A tyrosine sits in a loop between a strand and a helix of the target, UV-endonuclease UvdE from an unclassified Candidatus Frackibacter, offering both an aromatic face and a hydrogen-bonding hydroxyl. A 65-residue minibinder is modelled against this site. All structures and binding outcomes here are computational estimates, and none has been measured.

Target sequence: MQKRLVLENDDTSYSIGAVLEICQELEIPMVLDVHHHNCYNQGEDLGDYLEDIFATWSDRTPKIHFSSPRSKKHPKRHADYINPDAFQKFLDLASNYEFDVMIEAKMKDKALFKLREELGI

Starting binder: MRARRTAASGLVVEVIAPDDSTVEFEEKPDGRLVVTVTDPDGETQVFEFPANKNGKPRRIRAFLQ

Backbone model:
Amino acid sequence: MQKRLVLENDDTSYSIGAVLEICQELEIPMVLDVHHHNCYNQGEDLGDYLEDIFATWSDRTPKIHFSSPRSKKHPKRHADYINPDAFQKFLDLASNYEFDVMIEAKMKDKALFKLREELGI
Amino acid sequence: MRARRTAASGLVVEVIAPDDSTVEFEEKPDGRLVVTVTDPDGETQVFEFPANKNGKPRRIRAFLQ
């Protein structure tokens, strides 16, 4: 049975640990949002959760969301562009896995092309 | 996906899965999340997840992917 329903951790109430528990019980995929995790977590270390998060996708390619904070005063909002050092750090952490990334930046396609150029990918 | 509000518990999100099952998420006033899965034959499974100790009440992020 193929399900399209997915759950995502948010920046206020549902941490990666909380969402993972729900997704494992319901047997549905978890979308990891790295920015939300940075804004709100209950002490979970992202590196300890990646394997289990990606495993919720079974034989589908995992999808994650990645954005950068707009500013110090508005850290939950998306920046115009993606911080290339932060993105590379995540890629290094997740280097053993295959996944798709949704880049969430105010400049959309321009942000994606700039990030690819900055990292040579 | 359809979202509804109830007087007793806040927002209920109803999602219709590809196999015609429905999944309803209900955030209780005490912070618990109750998930009801109803299969096409009308049989239900109910799951209950504990309250987030320090989180603010907010609708769980659920969508079709």

That tyrosine is target Tyr14. The binder's last strand and its flanking residues pair with the target backbone at Arg4, Val6 and Glu8, while its other strands cover target Leu5, Leu7 and the helix around Ile22. Each variant carries edits to the best binder so far, called the reference.

Is p.Pro18Phe with p.Arg58Leu a predicted gain, a loss, or neutral for binding? In the binder's loops, Pro18 grazes target Gln2 and Lys3, while Arg58 forms a salt bridge with target Asp11 and touches Thr12.

About neutral, so the reference stays. Phe18 finds no lasting partner, and Leu58 rests against target Ser13 and Tyr14. The binder shifts, gaining polar contacts with target Arg4 and Gln2 but losing some packing on Leu5 and Leu7, changes that may cancel.

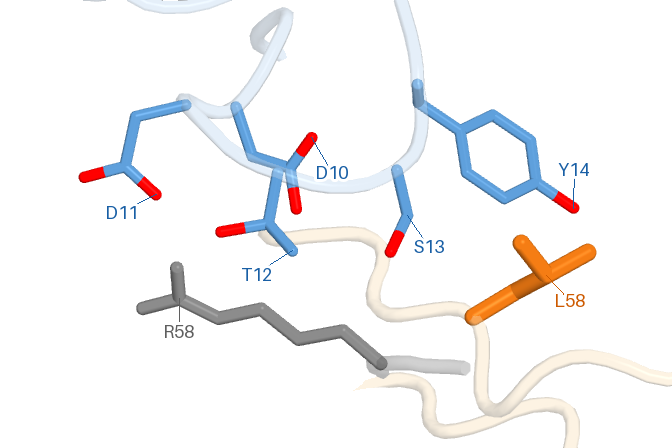
The p.Arg58Leu edit, with the old side chain gray, the new one orange and target Asp10 through Tyr14 blue. Only one of the repeated predictions is pictured each time, with dashes for its possible hydrogen bonds; the text goes by what most predictions agree on, which may be fewer bonds.

Does modelled binding survive p.Phe25Leu with p.Phe47Gly intact? Both are strand positions: Phe25 covers target Leu5 and Leu7, and Phe47 lies against target Glu25 and Leu26.

No, it weakens greatly, and the binder cannot be placed reliably. Removing two rings probably strips away hydrophobic packing, and glycine may also loosen the strand.

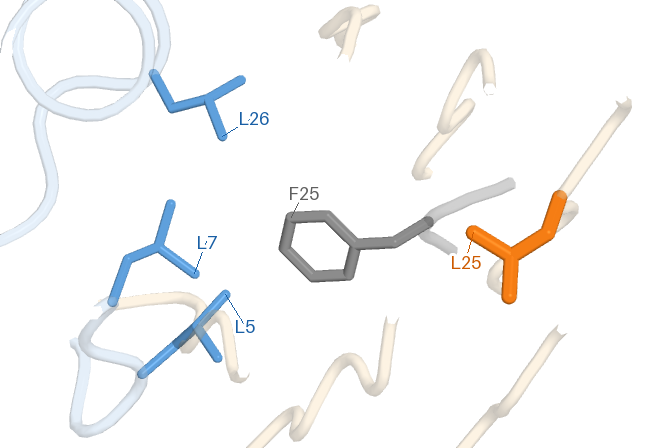
The p.Phe25Leu edit, overlaid on the reference pose, near target Leu5, Leu7 and Leu26.

Is p.Arg61Tyr with p.Leu64Ala likely to gain or lose affinity? Binder loop residue Arg61 holds target Glu8 by a backbone hydrogen bond and a salt bridge, also touching Asp10 and His36. Leu64, on the binder's last strand, meets target Arg4.

It is predicted to lose a great deal. No dependable bound structure emerges, so the lost charge and the reduced packing are only candidate causes.

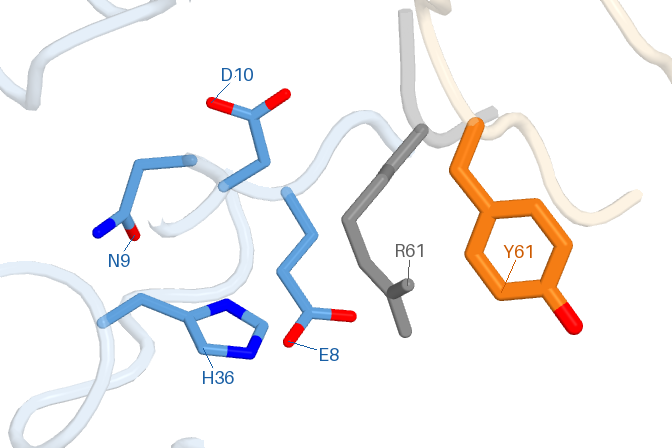
The p.Arg61Tyr edit beside target Glu8, Asp10 and His36.

Consider p.Asp19Tyr with p.Ala62Thr. Binder loop residue Asp19 has no regular target partner, and Ala62, on the last strand, brushes target Leu5, Val6 and Leu7. Does the pair raise, lower, or preserve predicted binding?

It lowers it, leaving the binder's placement uncertain. Branched threonine might crowd the paired strands, but such faint contacts explain little.

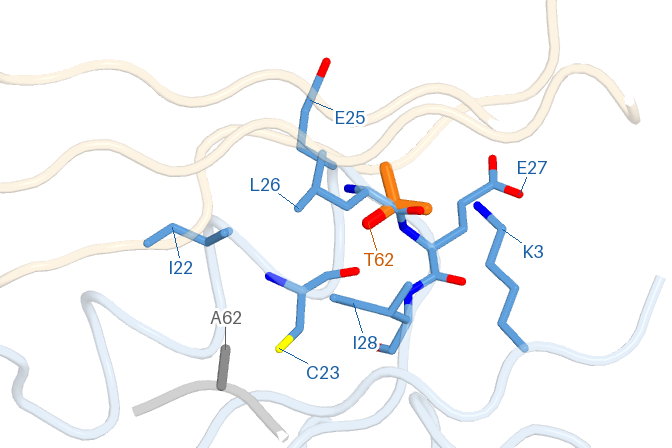
The p.Ala62Thr edit, overlaid on the reference pose, with target residues including Lys3, Ile22 and Leu26.

Would p.Phe49Lys with p.Lys56Asn help or hurt the modelled interaction? Binder strand residue Phe49 lies on the target helix at Glu21, Ile22 and Glu25, and the loop backbone of binder Lys56 bonds to target Ser13.

It would hurt badly, with no clear docking arrangement. Lysine might seem suited to the glutamates, but a ring probably covers their carbon stems and the isoleucine better. The loop edit may contribute too.

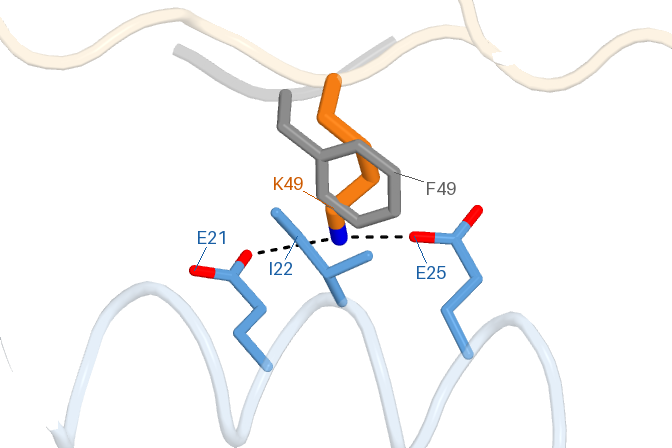
The p.Phe49Lys edit facing target Glu21, Ile22 and Glu25.

Weaker or stronger: the binder with p.Val15Ile and p.Phe49Ala? Val15, on its second strand, touches target Leu5, while Phe49 covers the target helix.

Much weaker, by prediction, and without a trustworthy pose. Alanine cannot fill the space of a ring. Two losses now point toward binder Phe49, although neither variant changes it alone.

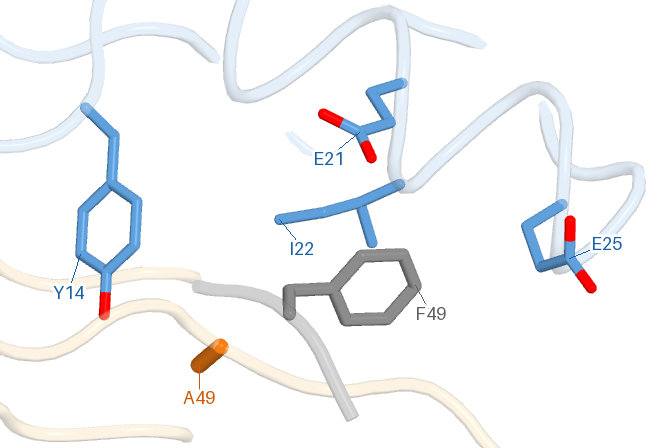
The p.Phe49Ala edit, overlaid on the reference pose, near target Tyr14, Glu21, Ile22 and Glu25.

How would you label p.Glu27Asp with p.Arg61Asn: gain, loss, or neutral? Binder strand residue Glu27 hydrogen-bonds to target Tyr14, and Arg61 reaches target Glu8, Asp10 and His36.

A predicted gain, and this becomes the reference. Asp27 has no persistent contact, and Asn61 keeps only the backbone bond to target Glu8. The binder shifts: its Leu11 meets target Tyr14, its Asp19 and Ser21 engage target Arg4, and its Val23 and Phe25 leave the target's strand leucines. Both edited residues lose contacts, so the benefit may come from the repositioning.

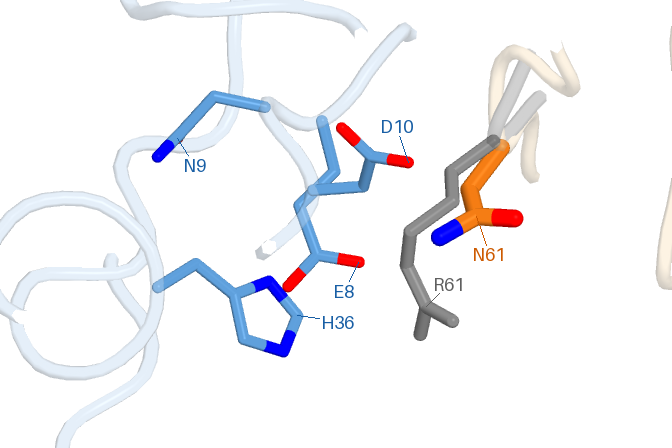
The p.Arg61Asn edit beside target Glu8, Asp10 and His36.

Is binding expected to survive p.Gln45Glu with p.Asn61Arg? Binder strand residue Gln45 touches target Met1 and Lys3 and bonds to the backbone of Gln2 and Arg4. Binder Asn61 pairs with the backbone of target Glu8.

No, it is predicted to weaken sharply. Glu45 retains only target Lys3 and Arg4, and Arg61 keeps the backbone bond without regaining its salt bridge. Binder Val15 also loses target Leu5, and binder Glu43 loses target Met1. Glutamate lacks glutamine's hydrogen-bond donor, which may loosen the hold on the target's N-terminus.

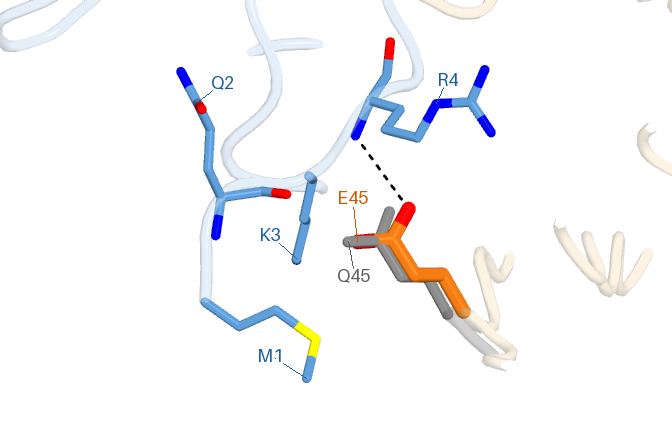
The p.Gln45Glu edit alongside target Met1 through Arg4.

Should affinity rise or fall with p.Val15Trp and p.Gln45Tyr? These replace the binder's valine on target Leu5 and its glutamine along the target's first four residues.

It is predicted to fall steeply, and the modelled complex is unreliable. Two bulky rings may simply not fit, and the glutamine's amide is lost as well.

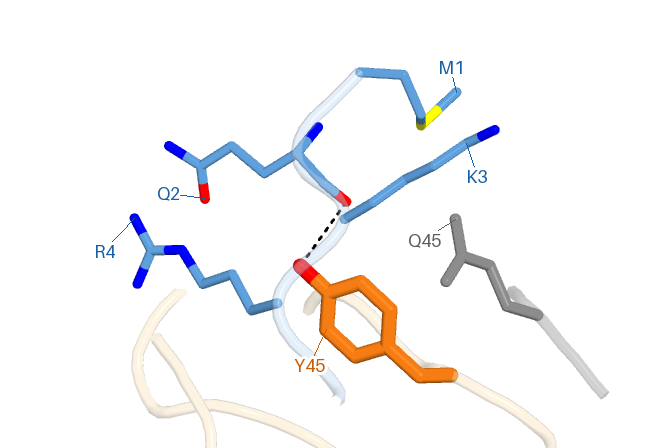
The p.Gln45Tyr edit alongside target Met1 through Arg4.

Take p.Ala17Phe with p.Leu64Thr. Ala17, on the binder's second strand, makes no consistent contact, while Leu64 touches target Arg4 and Leu5. Is computed binding raised, lowered, or preserved?

Raised, and both edits join the reference. Phe17 reaches target Gln2 and Leu5, and Thr64 keeps target Arg4. The pose shifts, returning binder Val23 and Phe25 to the target's strand leucines and giving up the contacts gained by binder Leu11, Asp19 and Ser21. The ring plausibly extends the hydrophobic cover, while threonine suits a strand, so either could contribute.

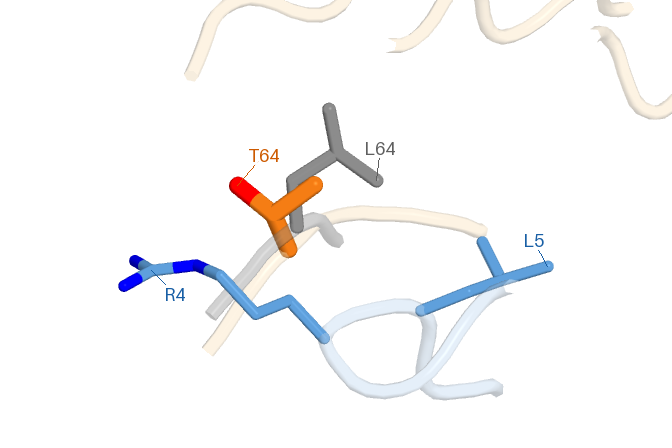
The p.Leu64Thr edit next to target Arg4 and Leu5.

Do p.Asp27Glu and p.Leu33Ile help or hurt? On neighbouring binder strands, Asp27 now hydrogen-bonds to target Tyr14, and Leu33 touches both that tyrosine and target Ile22.

They hurt predicted binding severely. Glu27 keeps the hydrogen bond, and binder Arg58 adds a backbone bond to the tyrosine, but Ile33 no longer reaches target Ile22. Branching closer to the backbone may leave a gap against the helix, though the longer acid could also be costly.

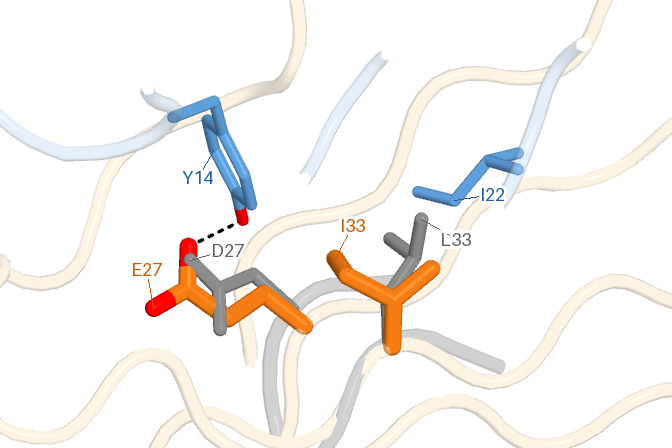
The p.Leu33Ile and p.Asp27Glu edits with target Tyr14 and Ile22.

Is the binder predicted to hold more weakly or more strongly with p.Phe25Val and p.Phe63Tyr? Phe25 covers target Leu5 and Leu7. Phe63, on the last strand, pairs with the backbone of target Val6 and lies against Val6, Glu8 and Val31.

Far more weakly, with no settled placement. Valine may be too short to span the leucines, and tyrosine may push a hydroxyl into a partly nonpolar patch.

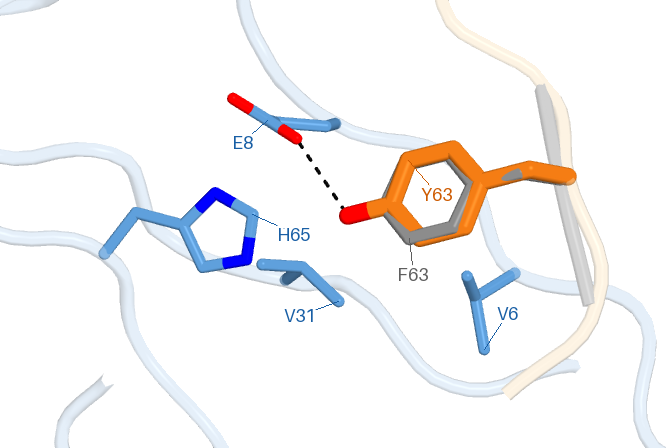
The p.Phe63Tyr edit among target Val6, Glu8, Val31 and His65.

Gain, loss, or neutral: p.Phe25Leu with p.Asn52Ile? Binder Phe25 spans the same two target leucines, while Asn52, in a loop, only skims target Ser13.

A large predicted loss, and the bound geometry is unresolved. Leucine at binder position 25 has now fared poorly with two different partners, suggesting that hydrophobicity without the ring's reach is insufficient.

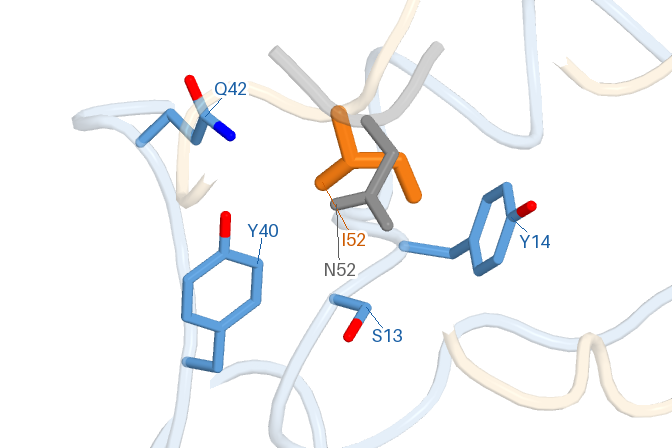
The p.Asn52Ile edit near target Ser13, Tyr14, Tyr40 and Gln42.

Does predicted binding come through p.Asn54Ser and p.Asn61Arg intact? Both are loop positions: Asn54 lightly brushes target Tyr40 and Gln42, and Asn61 touches target Glu8 and bonds to its backbone.

Yes, and it improves, making this the reference. Ser54 hydrogen-bonds to target Ser13 and rests on Tyr40. Arg61 recovers the salt bridge to target Glu8 and the contacts with Asp10 and His36, although binder Arg58 loses its bridge to target Asp11. The same arginine edit accompanied a loss earlier, so its value may depend on a pose that lets it reach the acids, or the serine may supply the gain.

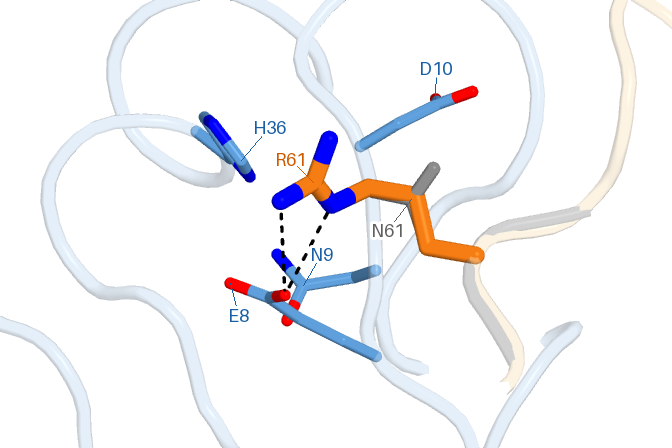
The p.Asn61Arg edit beside target Glu8, Asp10 and His36.

Is affinity likely to be gained or lost with p.Phe25His and p.Ala62Leu? Binder Phe25 sits on target Leu5 and Leu7, and binder Ala62 just grazes that same target strand.

A heavy loss is predicted, with no credible docked structure. Histidine is a smaller, more polar cover for leucines, and the added leucine may crowd the strand pairing.

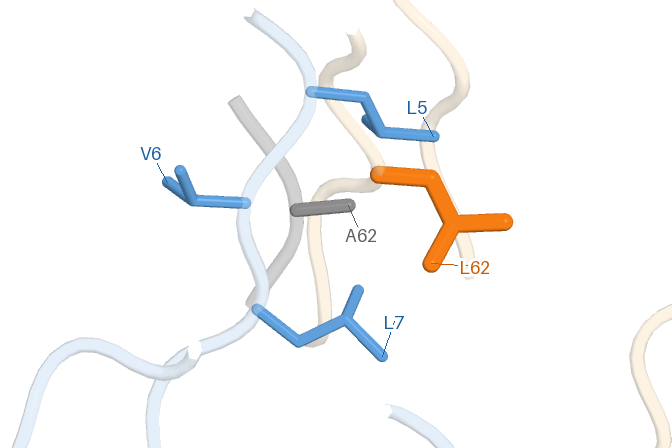
The p.Ala62Leu edit, overlaid on the reference pose, by target Leu5, Val6 and Leu7.

Consider p.Asp19Asn with p.Val35Leu. Binder loop residue Asp19 has marginal contact with target Gln2, as does binder strand residue Val35 with target Leu26. Do the edits raise, lower, or preserve expected binding?

They lower it greatly, and the binder's position is in doubt. These slight contacts do not explain the result, though leucine might disturb the packing of the binder's own sheet.

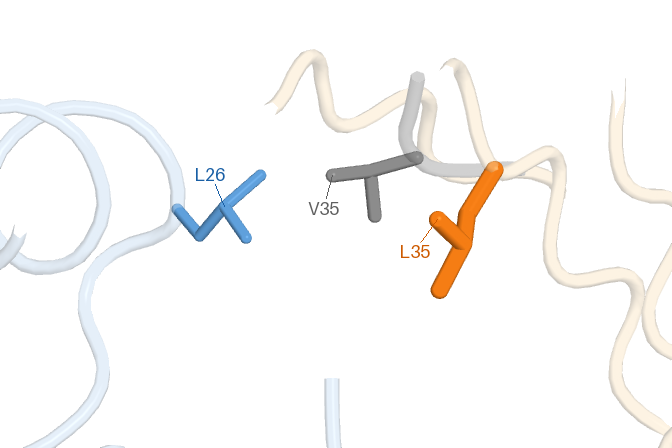
The p.Val35Leu edit, overlaid on the reference pose, near target Leu26.

The best design carries p.Ala17Phe, p.Glu27Asp, p.Asn54Ser and p.Leu64Thr, with Arg61 restored. It is predicted to bind far better than the start, and its interface is modelled with confidence.

Final binder: MRARRTAASGLVVEVIFPDDSTVEFEDKPDGRLVVTVTDPDGETQVFEFPANKSGKPRRIRAFTQ

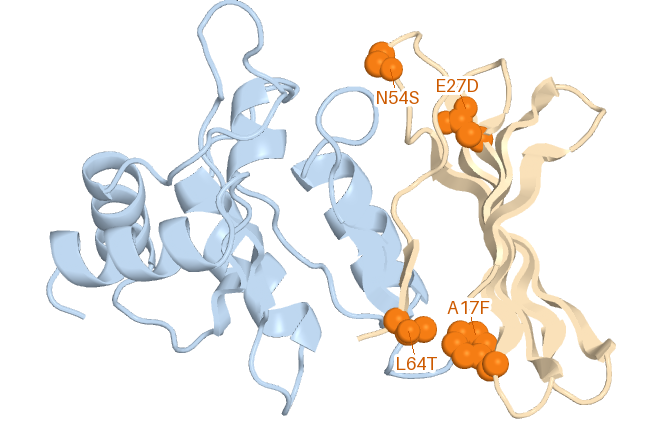
The whole final complex, with the target pale blue, the binder pale orange and side chains that differ from the start as orange spheres.

For this target, the predictions favor backbone pairing from binder positions 61, 63 and 65 to target Glu8, Val6 and Arg4, backed by broad hydrophobic cover. Binder Phe17 and Phe25, with the smaller Val15 and Val23, cover the patch formed by target Leu5 and Leu7. Binder Leu33, Phe47 and Phe49 meet the helix, and binder Phe63 lies over target Val6 and Val31.

Around that core, the favored design uses short polar side chains: Asp27 for target Tyr14, Ser54 for target Ser13, and Thr64 beside target Arg4. Its Arg58 and Arg61 complement the charges of target Asp10 and Glu8.

The predictions argue against shrinking the binder's interface phenylalanines or making them polar, adding bulk at positions 15, 35 or 62, and replacing Gln45 with an acid or a ring. Even isoleucine for Leu33 deserves caution. Because every variant changes two residues, these preferences are inferences, best supported where losses recur, as they do when binder Phe25 or Phe49 is replaced.